# Mutating a minibinder against a lipoyl-binding domain

The binder covered an acidic surface of its target, a lipoyl-binding domain-containing protein from Enterococcaceae. At the center of this surface lay two glutamate-bearing strands and the loop joining them, with an exposed valine among the charges and several aspartates nearby.

Target sequence: MAEELKIIDDLWILKTNEGYKIGLTNEAQDDLGNITFATMPKVGQTLKKGDSLIEVEAEKAVSEFSAPFSGTVLQVNEAAEQNPSTLDDPEQTNAWIAVLTDIDEEELNQL

Starting binder, 65 residues: RKFRVEFDPDNPDGLRELLDYIKQIKDPKKKQLLIRIHRRVLERFEGNPKYDEVRKEFDKFVAEN

Predicted structure:
Amino acid sequence: MAEELKIIDDLWILKTNEGYKIGLTNEAQDDLGNITFATMPKVGQTLKKGDSLIEVEAEKAVSEFSAPFSGTVLQVNEAAEQNPSTLDDPEQTNAWIAVLTDIDEEELNQL
Amino acid sequence: RKFRVEFDPDNPDGLRELLDYIKQIKDPKKKQLLIRIHRRVLERFEGNPKYDEVRKEFDKFVAEN
């Protein structure tokens, strides 16, 4: 089965065996410039669609990115927690934020 | 609702919008985060007179809260 990268707003979403990985698109990275601070979600956190997934402060902007669907945070990108410039990686799949599980499938299918 | 504030040396409106958003935030940790961000942006535009009014508004808000 091919795993497809879906783009919603400024986020990409990738289905994995562990859940749904979410990260910043190259377009979002370009709009922000170098990222200097990020408030990452926490493992075990329950998010509803529209809740704040991450807050990012960067050279050109500050932005809040909303959860595109409801779910529970299974993993966070620990490299990004320690070094926000990880979210600037030009390979956008390396600029991932979190993996969500226990997601609301209806919300996801309506994307 | 998500927000996005772009930094423009000629237009402080984004920072004014951020301050208005901060005033509505109930979560004290998020409110404090956004206050720190607002302060850092004001520091980036230190000496820029287009930001004088929003700086005064921010200082008043912090002094009152």

All the structures and outcomes described here came from computational prediction and assessment of the interface, not from measurement.

In the starting design, the binder's first strand and the following loop formed backbone hydrogen bonds with target K60, V62 and E64, while its second helix lay across target E55, E57 and V62. Each mutant was made from the current lead, meaning the best design up to that point, and all mutations were in the binder.

1. The R4->I mutant showed better predicted binding than the starting design. On the binder's first strand, arginine had formed salt bridges with target D10 and D31, whereas isoleucine rested against target D31 and S63. Beta-branched side chains suit strands, and exposed salt bridges compete with water, which may explain why the trade paid off. This mutant became the current lead.

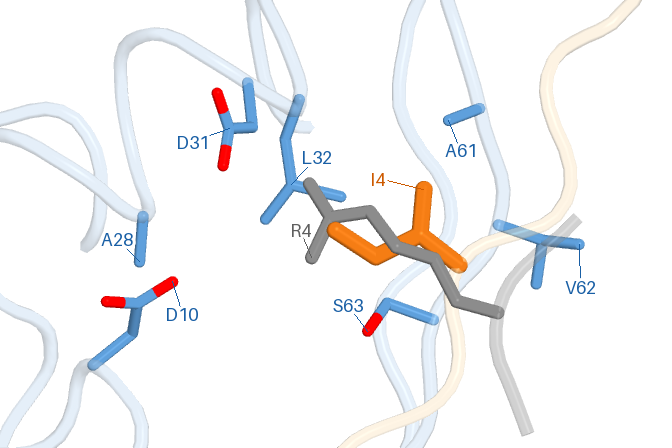
R4->I near target D10, D31 and S63, with the old side chain gray, the new one orange and target residues blue. In every panel, a dashed line is a polar contact in that particular model; only those that persist from model to model count as bonds in the text.

2. For I37->A, predicted affinity was lower than the current lead's. Isoleucine had reached from the second helix to target E55 and V62, and the mutant could not be placed reliably on the target. Alanine was probably too short to cover the valine's nonpolar surface, and I37 was retained.

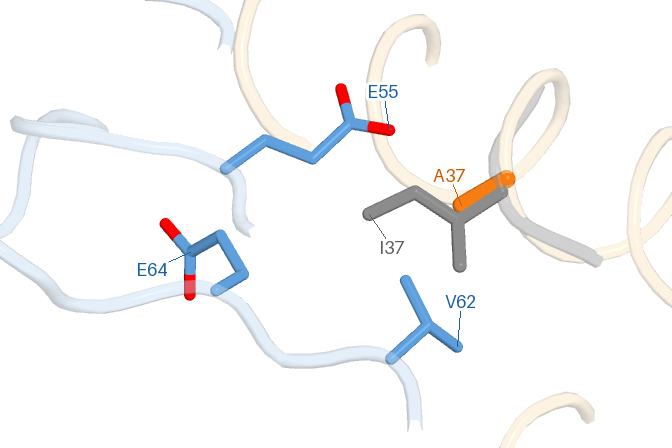
I37->A laid onto the earlier design's pose, beside target E55, V62 and E64.

3. As a variant of the current lead, V5->N was predicted to be a far weaker binder. This strand position had paired its backbone with target V62, but no dependable bound arrangement emerged with asparagine. A side chain can matter even where the contact is through the backbone: asparagine favors strands less than valine does and may have unsettled the pairing.

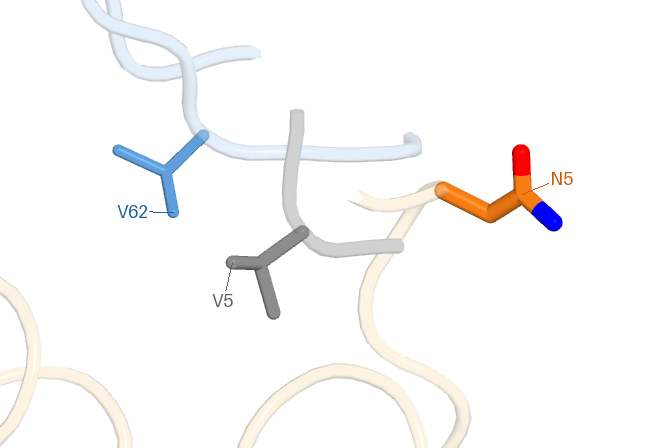
V5->N superimposed on the earlier design's pose, next to target V62.

4. With F3->A and L34->E together, the modelled binding was looser than the current lead's. The backbone of binder F3 had hydrogen-bonded to target S63 and E64, and binder L34, on the second helix, had leaned on that same glutamate. The mutant's placement was uncertain. Lost aromatic bulk, repulsion between glutamates, or both could have been responsible.

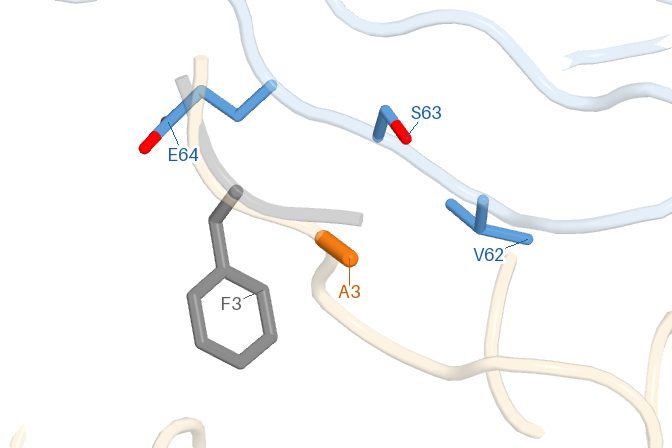
F3->A with target V62, S63 and E64.

5. The mutant combining I4->V and L33->Q showed poorer predicted binding. Isoleucine had lain against target D31 and S63, while the smaller valine only grazed target V62 and S63. On the second helix, glutamine replaced a marginal leucine contact with hydrogen bonds to target T39 and E55. Reduced packing may have outweighed those bonds, although neither mutation was tested alone. Neither was kept.

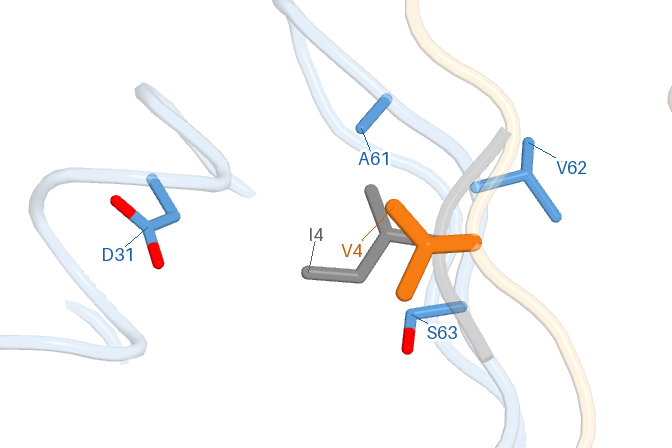
I4->V with target D31, V62 and S63.

6. Computed affinity for F3->Y was lower than for the current lead. Phenylalanine had engaged target S63 and E64 through its backbone, which tyrosine could in principle also do, yet the mutant yielded no trustworthy complex. The contacts did not explain the cost of the added hydroxyl, and F3 stayed.

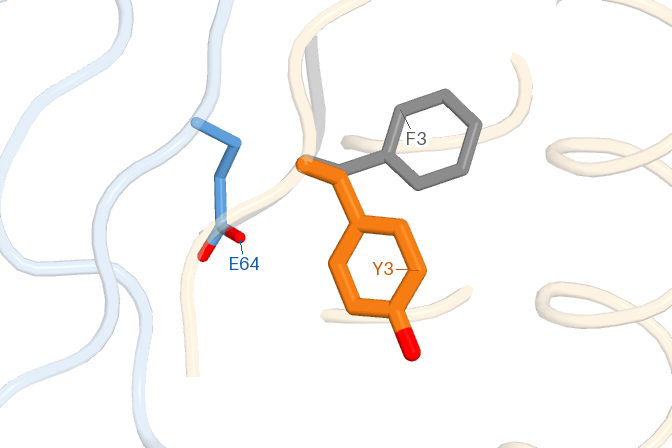
F3->Y beside target E64.

7. The R1->K mutant was predicted to be about as effective a binder as the current lead. Both versions of this terminal residue used their backbone to hydrogen-bond with target D9 and S66, so exchanging one positive side chain for another apparently mattered little. The lead kept R1.

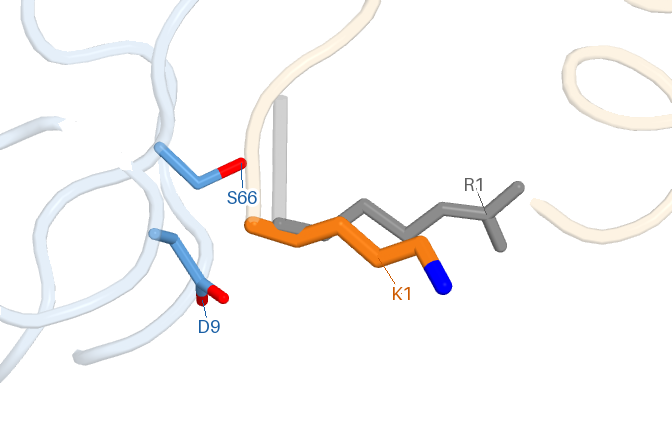
R1->K with target D9 and S66.

8. When K30->Y was evaluated, the modelled binding was far looser. From the second helix, lysine had donated hydrogen bonds to target S66 and the backbone of target G50. With tyrosine, no convincing binding mode was found. A rigid, neutral ring was probably a poor substitute for a flexible positive group near this acidic surface.

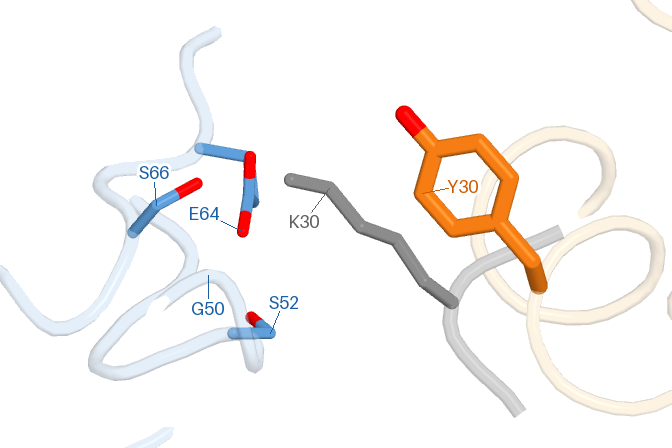
K30->Y among target G50, S52, E64 and S66.

9. The mutant carrying K2->R and L33->R showed poorer predicted binding. Binder K2, on the strand, had formed a salt bridge with target D10 and rested on target F65, while binder L33 had only brushed target S52, E55 and E64. The new complex was too uncertain to interpret or to blame on either mutation. Extra positive charge was evidently no guarantee of improvement against an acidic target.

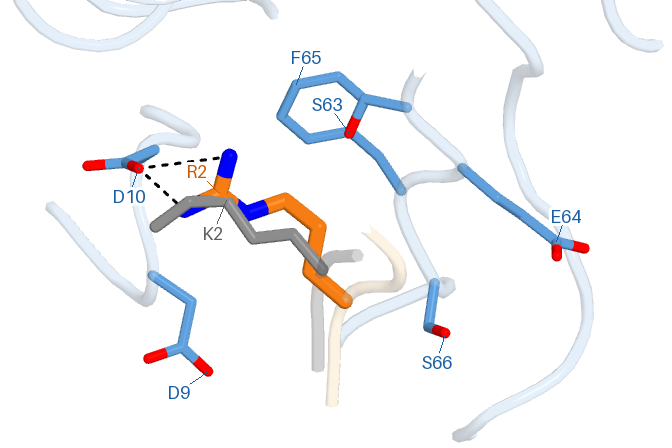
K2->R with target D9, D10 and F65.

10. For R1->K with R44->Q, predicted affinity was far lower than the current lead's. Binder R1 had made backbone bonds to target D9 and S66, and binder R44, on the second helix, had lightly touched target E57. The mutant had no reliable placement. Since R1->K alone had been neutral, suspicion fell on R44->Q or the combination, though so slight a contact did not explain so large a loss.

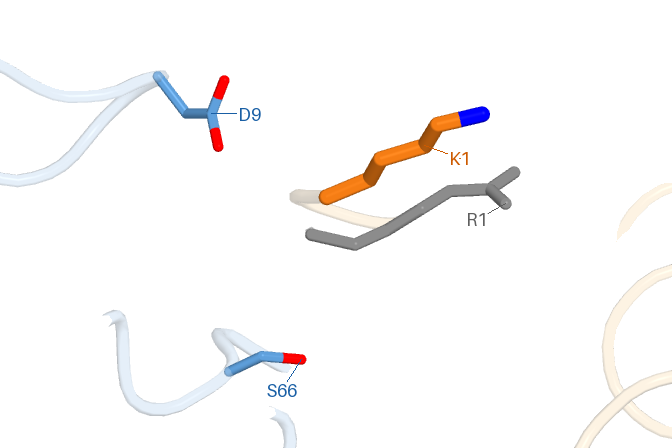
R1->K beside target D9 and S66.

11. As a variant of the current lead, the F7->M and L33->H mutant was expected to bind about equally well. In the loop after the strand, methionine preserved the backbone bond to target K60 and the packing against target K60, A61 and V62, losing phenylalanine's contact with target E59. Histidine added hydrogen bonds to target T39 and E55. Each mutation may have been neutral, or their effects may have cancelled. The lead still carried only R4->I.

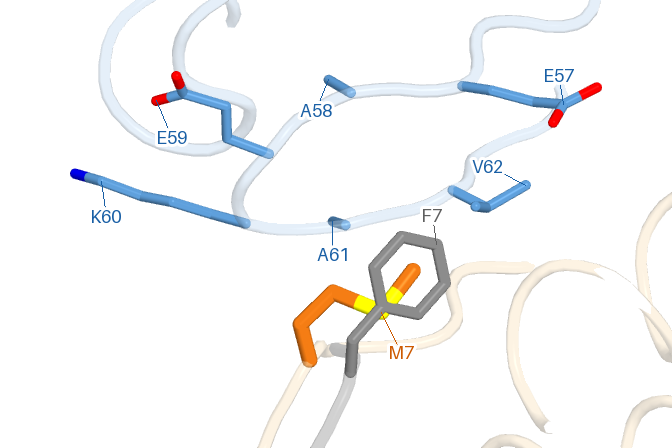
F7->M alongside target E59, K60, A61 and V62.

12. Evaluating I4->H with F7->L gave a far tighter predicted binder. Histidine exchanged isoleucine's packing for a hydrogen bond to target S63. Leucine kept the backbone bond to target K60 and the packing on target K60, A61 and V62, but not E59. Nearby, binder R1 gained salt bridges to target D10 and D31, as binder K2 released target D10 and F65. This rearrangement may have contributed, but neither mutation could be credited alone. Both entered the current lead.

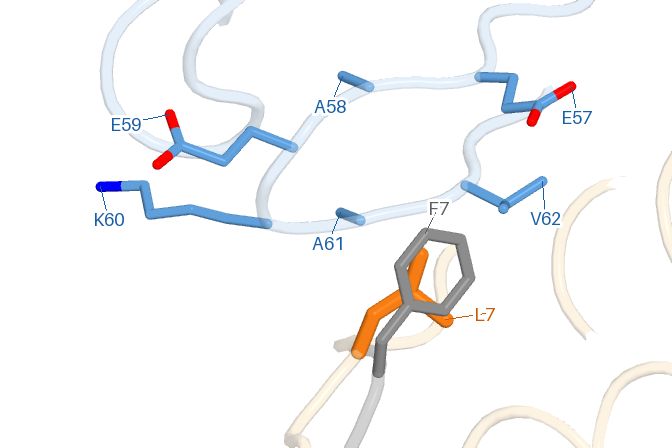
F7->L alongside target E59, K60, A61 and V62.

13. The L34->F mutant showed better predicted binding. From the second helix, leucine had scarcely reached target E55, whereas phenylalanine lay against both E55 and E64 of the target. Glutamate has a nonpolar stem beneath its charged tip, and the larger ring plausibly covered more of these stems. The mutation was carried forward.

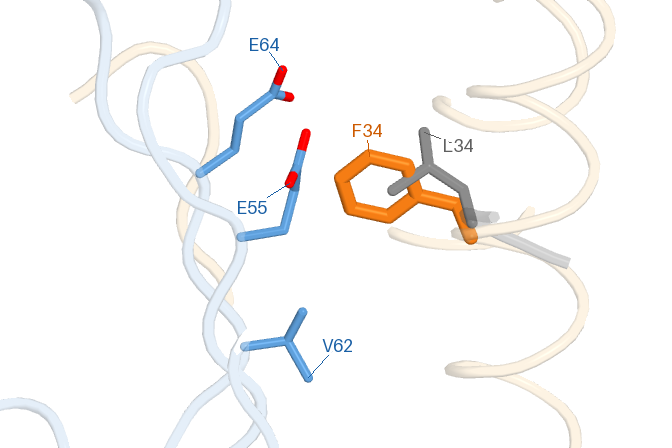
L34->F with target E55, V62 and E64.

14. Predicted affinity for R44->Y was lower than the current lead's. In this lead, arginine formed a salt bridge with target E57 and hydrogen bonds to the backbone of target A58 and E59. Tyrosine made no consistent contact, probably because it lacked arginine's charge and multiple hydrogen-bond donors. The binder kept R44.

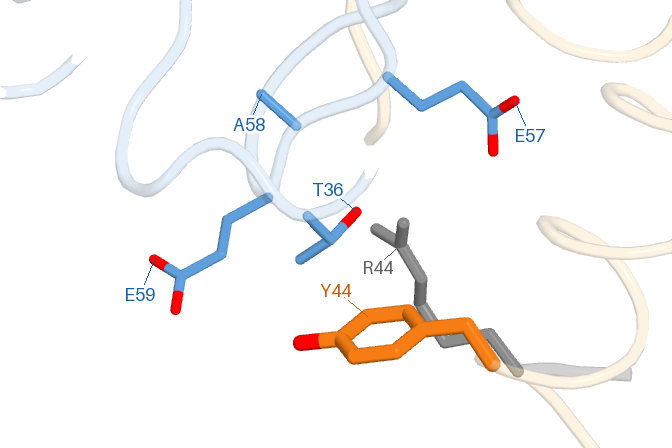
R44->Y near target E57, A58 and E59.

15. The mutant with R1->K and F34->K was predicted to be a far weaker binder. At position 1, lysine kept the salt bridge to target D10 but lost arginine's links to target D31 and S63. At position 34, lysine formed salt bridges with target E55 and E64 but gave up packing on the latter. The new charge pairs apparently could not repay these losses. Because binder R1 had changed partners since mutant 7, either mutation could have been costly, and neither was kept.

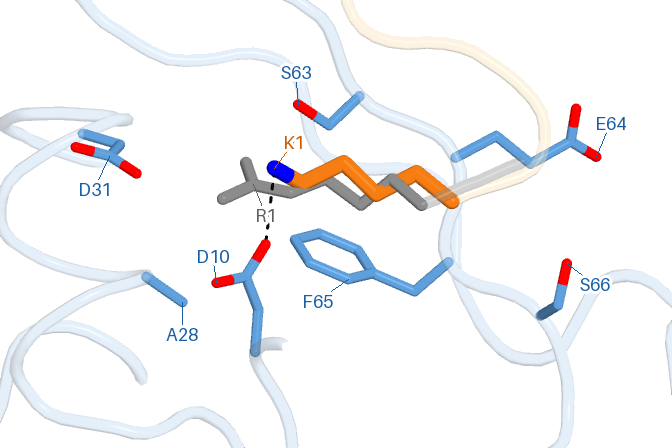
R1->K with target D10, D31, S63 and F65.

16. With L33->I, the modelled binding was about as tight as the current lead's. Leucine by now rested against target T39 and E55, and isoleucine did the same, as seemed reasonable for side chains of equal size and similar chemistry. The lead retained L33.

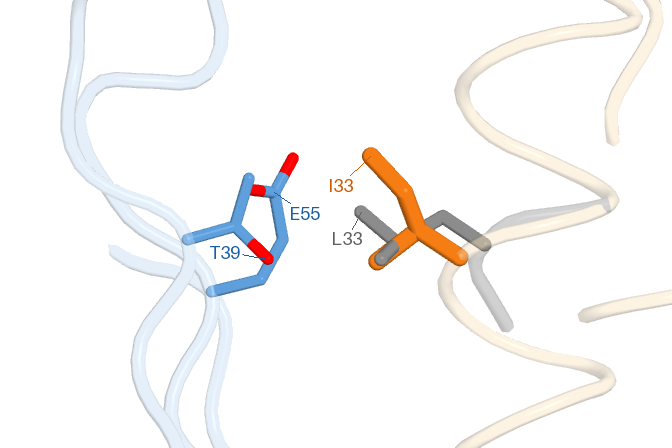
L33->I beside target T39 and E55.

17. The R40->T mutant showed essentially unchanged predicted binding. On the second helix, threonine still touched target E57 but lost arginine's salt bridge to it and the packing on target F37. Neighbors may have compensated, since binder L33 and I37 reached target F37 and binder V41 met target E57. The mutation was not adopted.

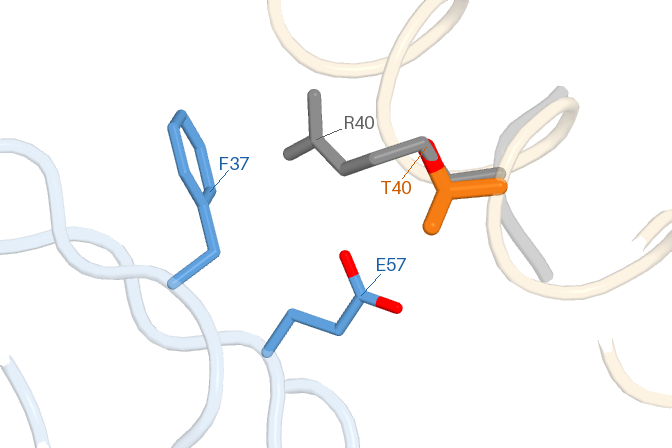
R40->T beside target F37 and E57.

The best design overall was mutant 13, which was predicted to bind far better than the start and differed from it by R4->H, F7->L and L34->F.

Final sequence: RKFHVELDPDNPDGLRELLDYIKQIKDPKKKQLFIRIHRRVLERFEGNPKYDEVRKEFDKFVAEN

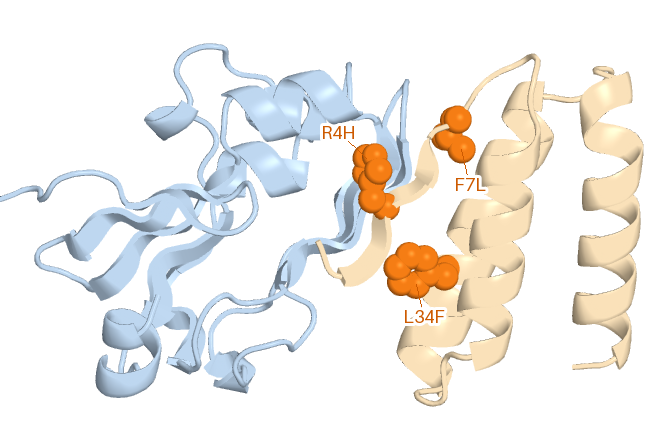
The whole final complex, with the target pale blue, the binder pale orange and the side chains that differ from the start as orange spheres.

The predictions favored a binder that paired its backbone with target K60, V62 and E64, using phenylalanine at position 3 and valine at 5. Histidine at 4 and leucine at 7 were favored as a pair, with arginine at 1 reaching target D10 and D31. On the second helix, the predictions preferred substantial nonpolar side chains, phenylalanine at 34 and isoleucine at 37, over target V62 and the surrounding glutamates. Positive residues flanked them, with lysine at 30 meeting target E64 and arginine at 44 meeting target E57 and the adjacent backbone. Position 33 accepted leucine or isoleucine, and position 40 arginine or threonine.

The predictions argued against asparagine at 5, alanine at 37 and tyrosine at 3, 30 or 44. Charged residues at 34 and glutamine at 44 also looked best avoided, although they appeared only in double mutants. Even on this acidic surface, added salt bridges or hydrogen bonds did not reliably improve predicted binding.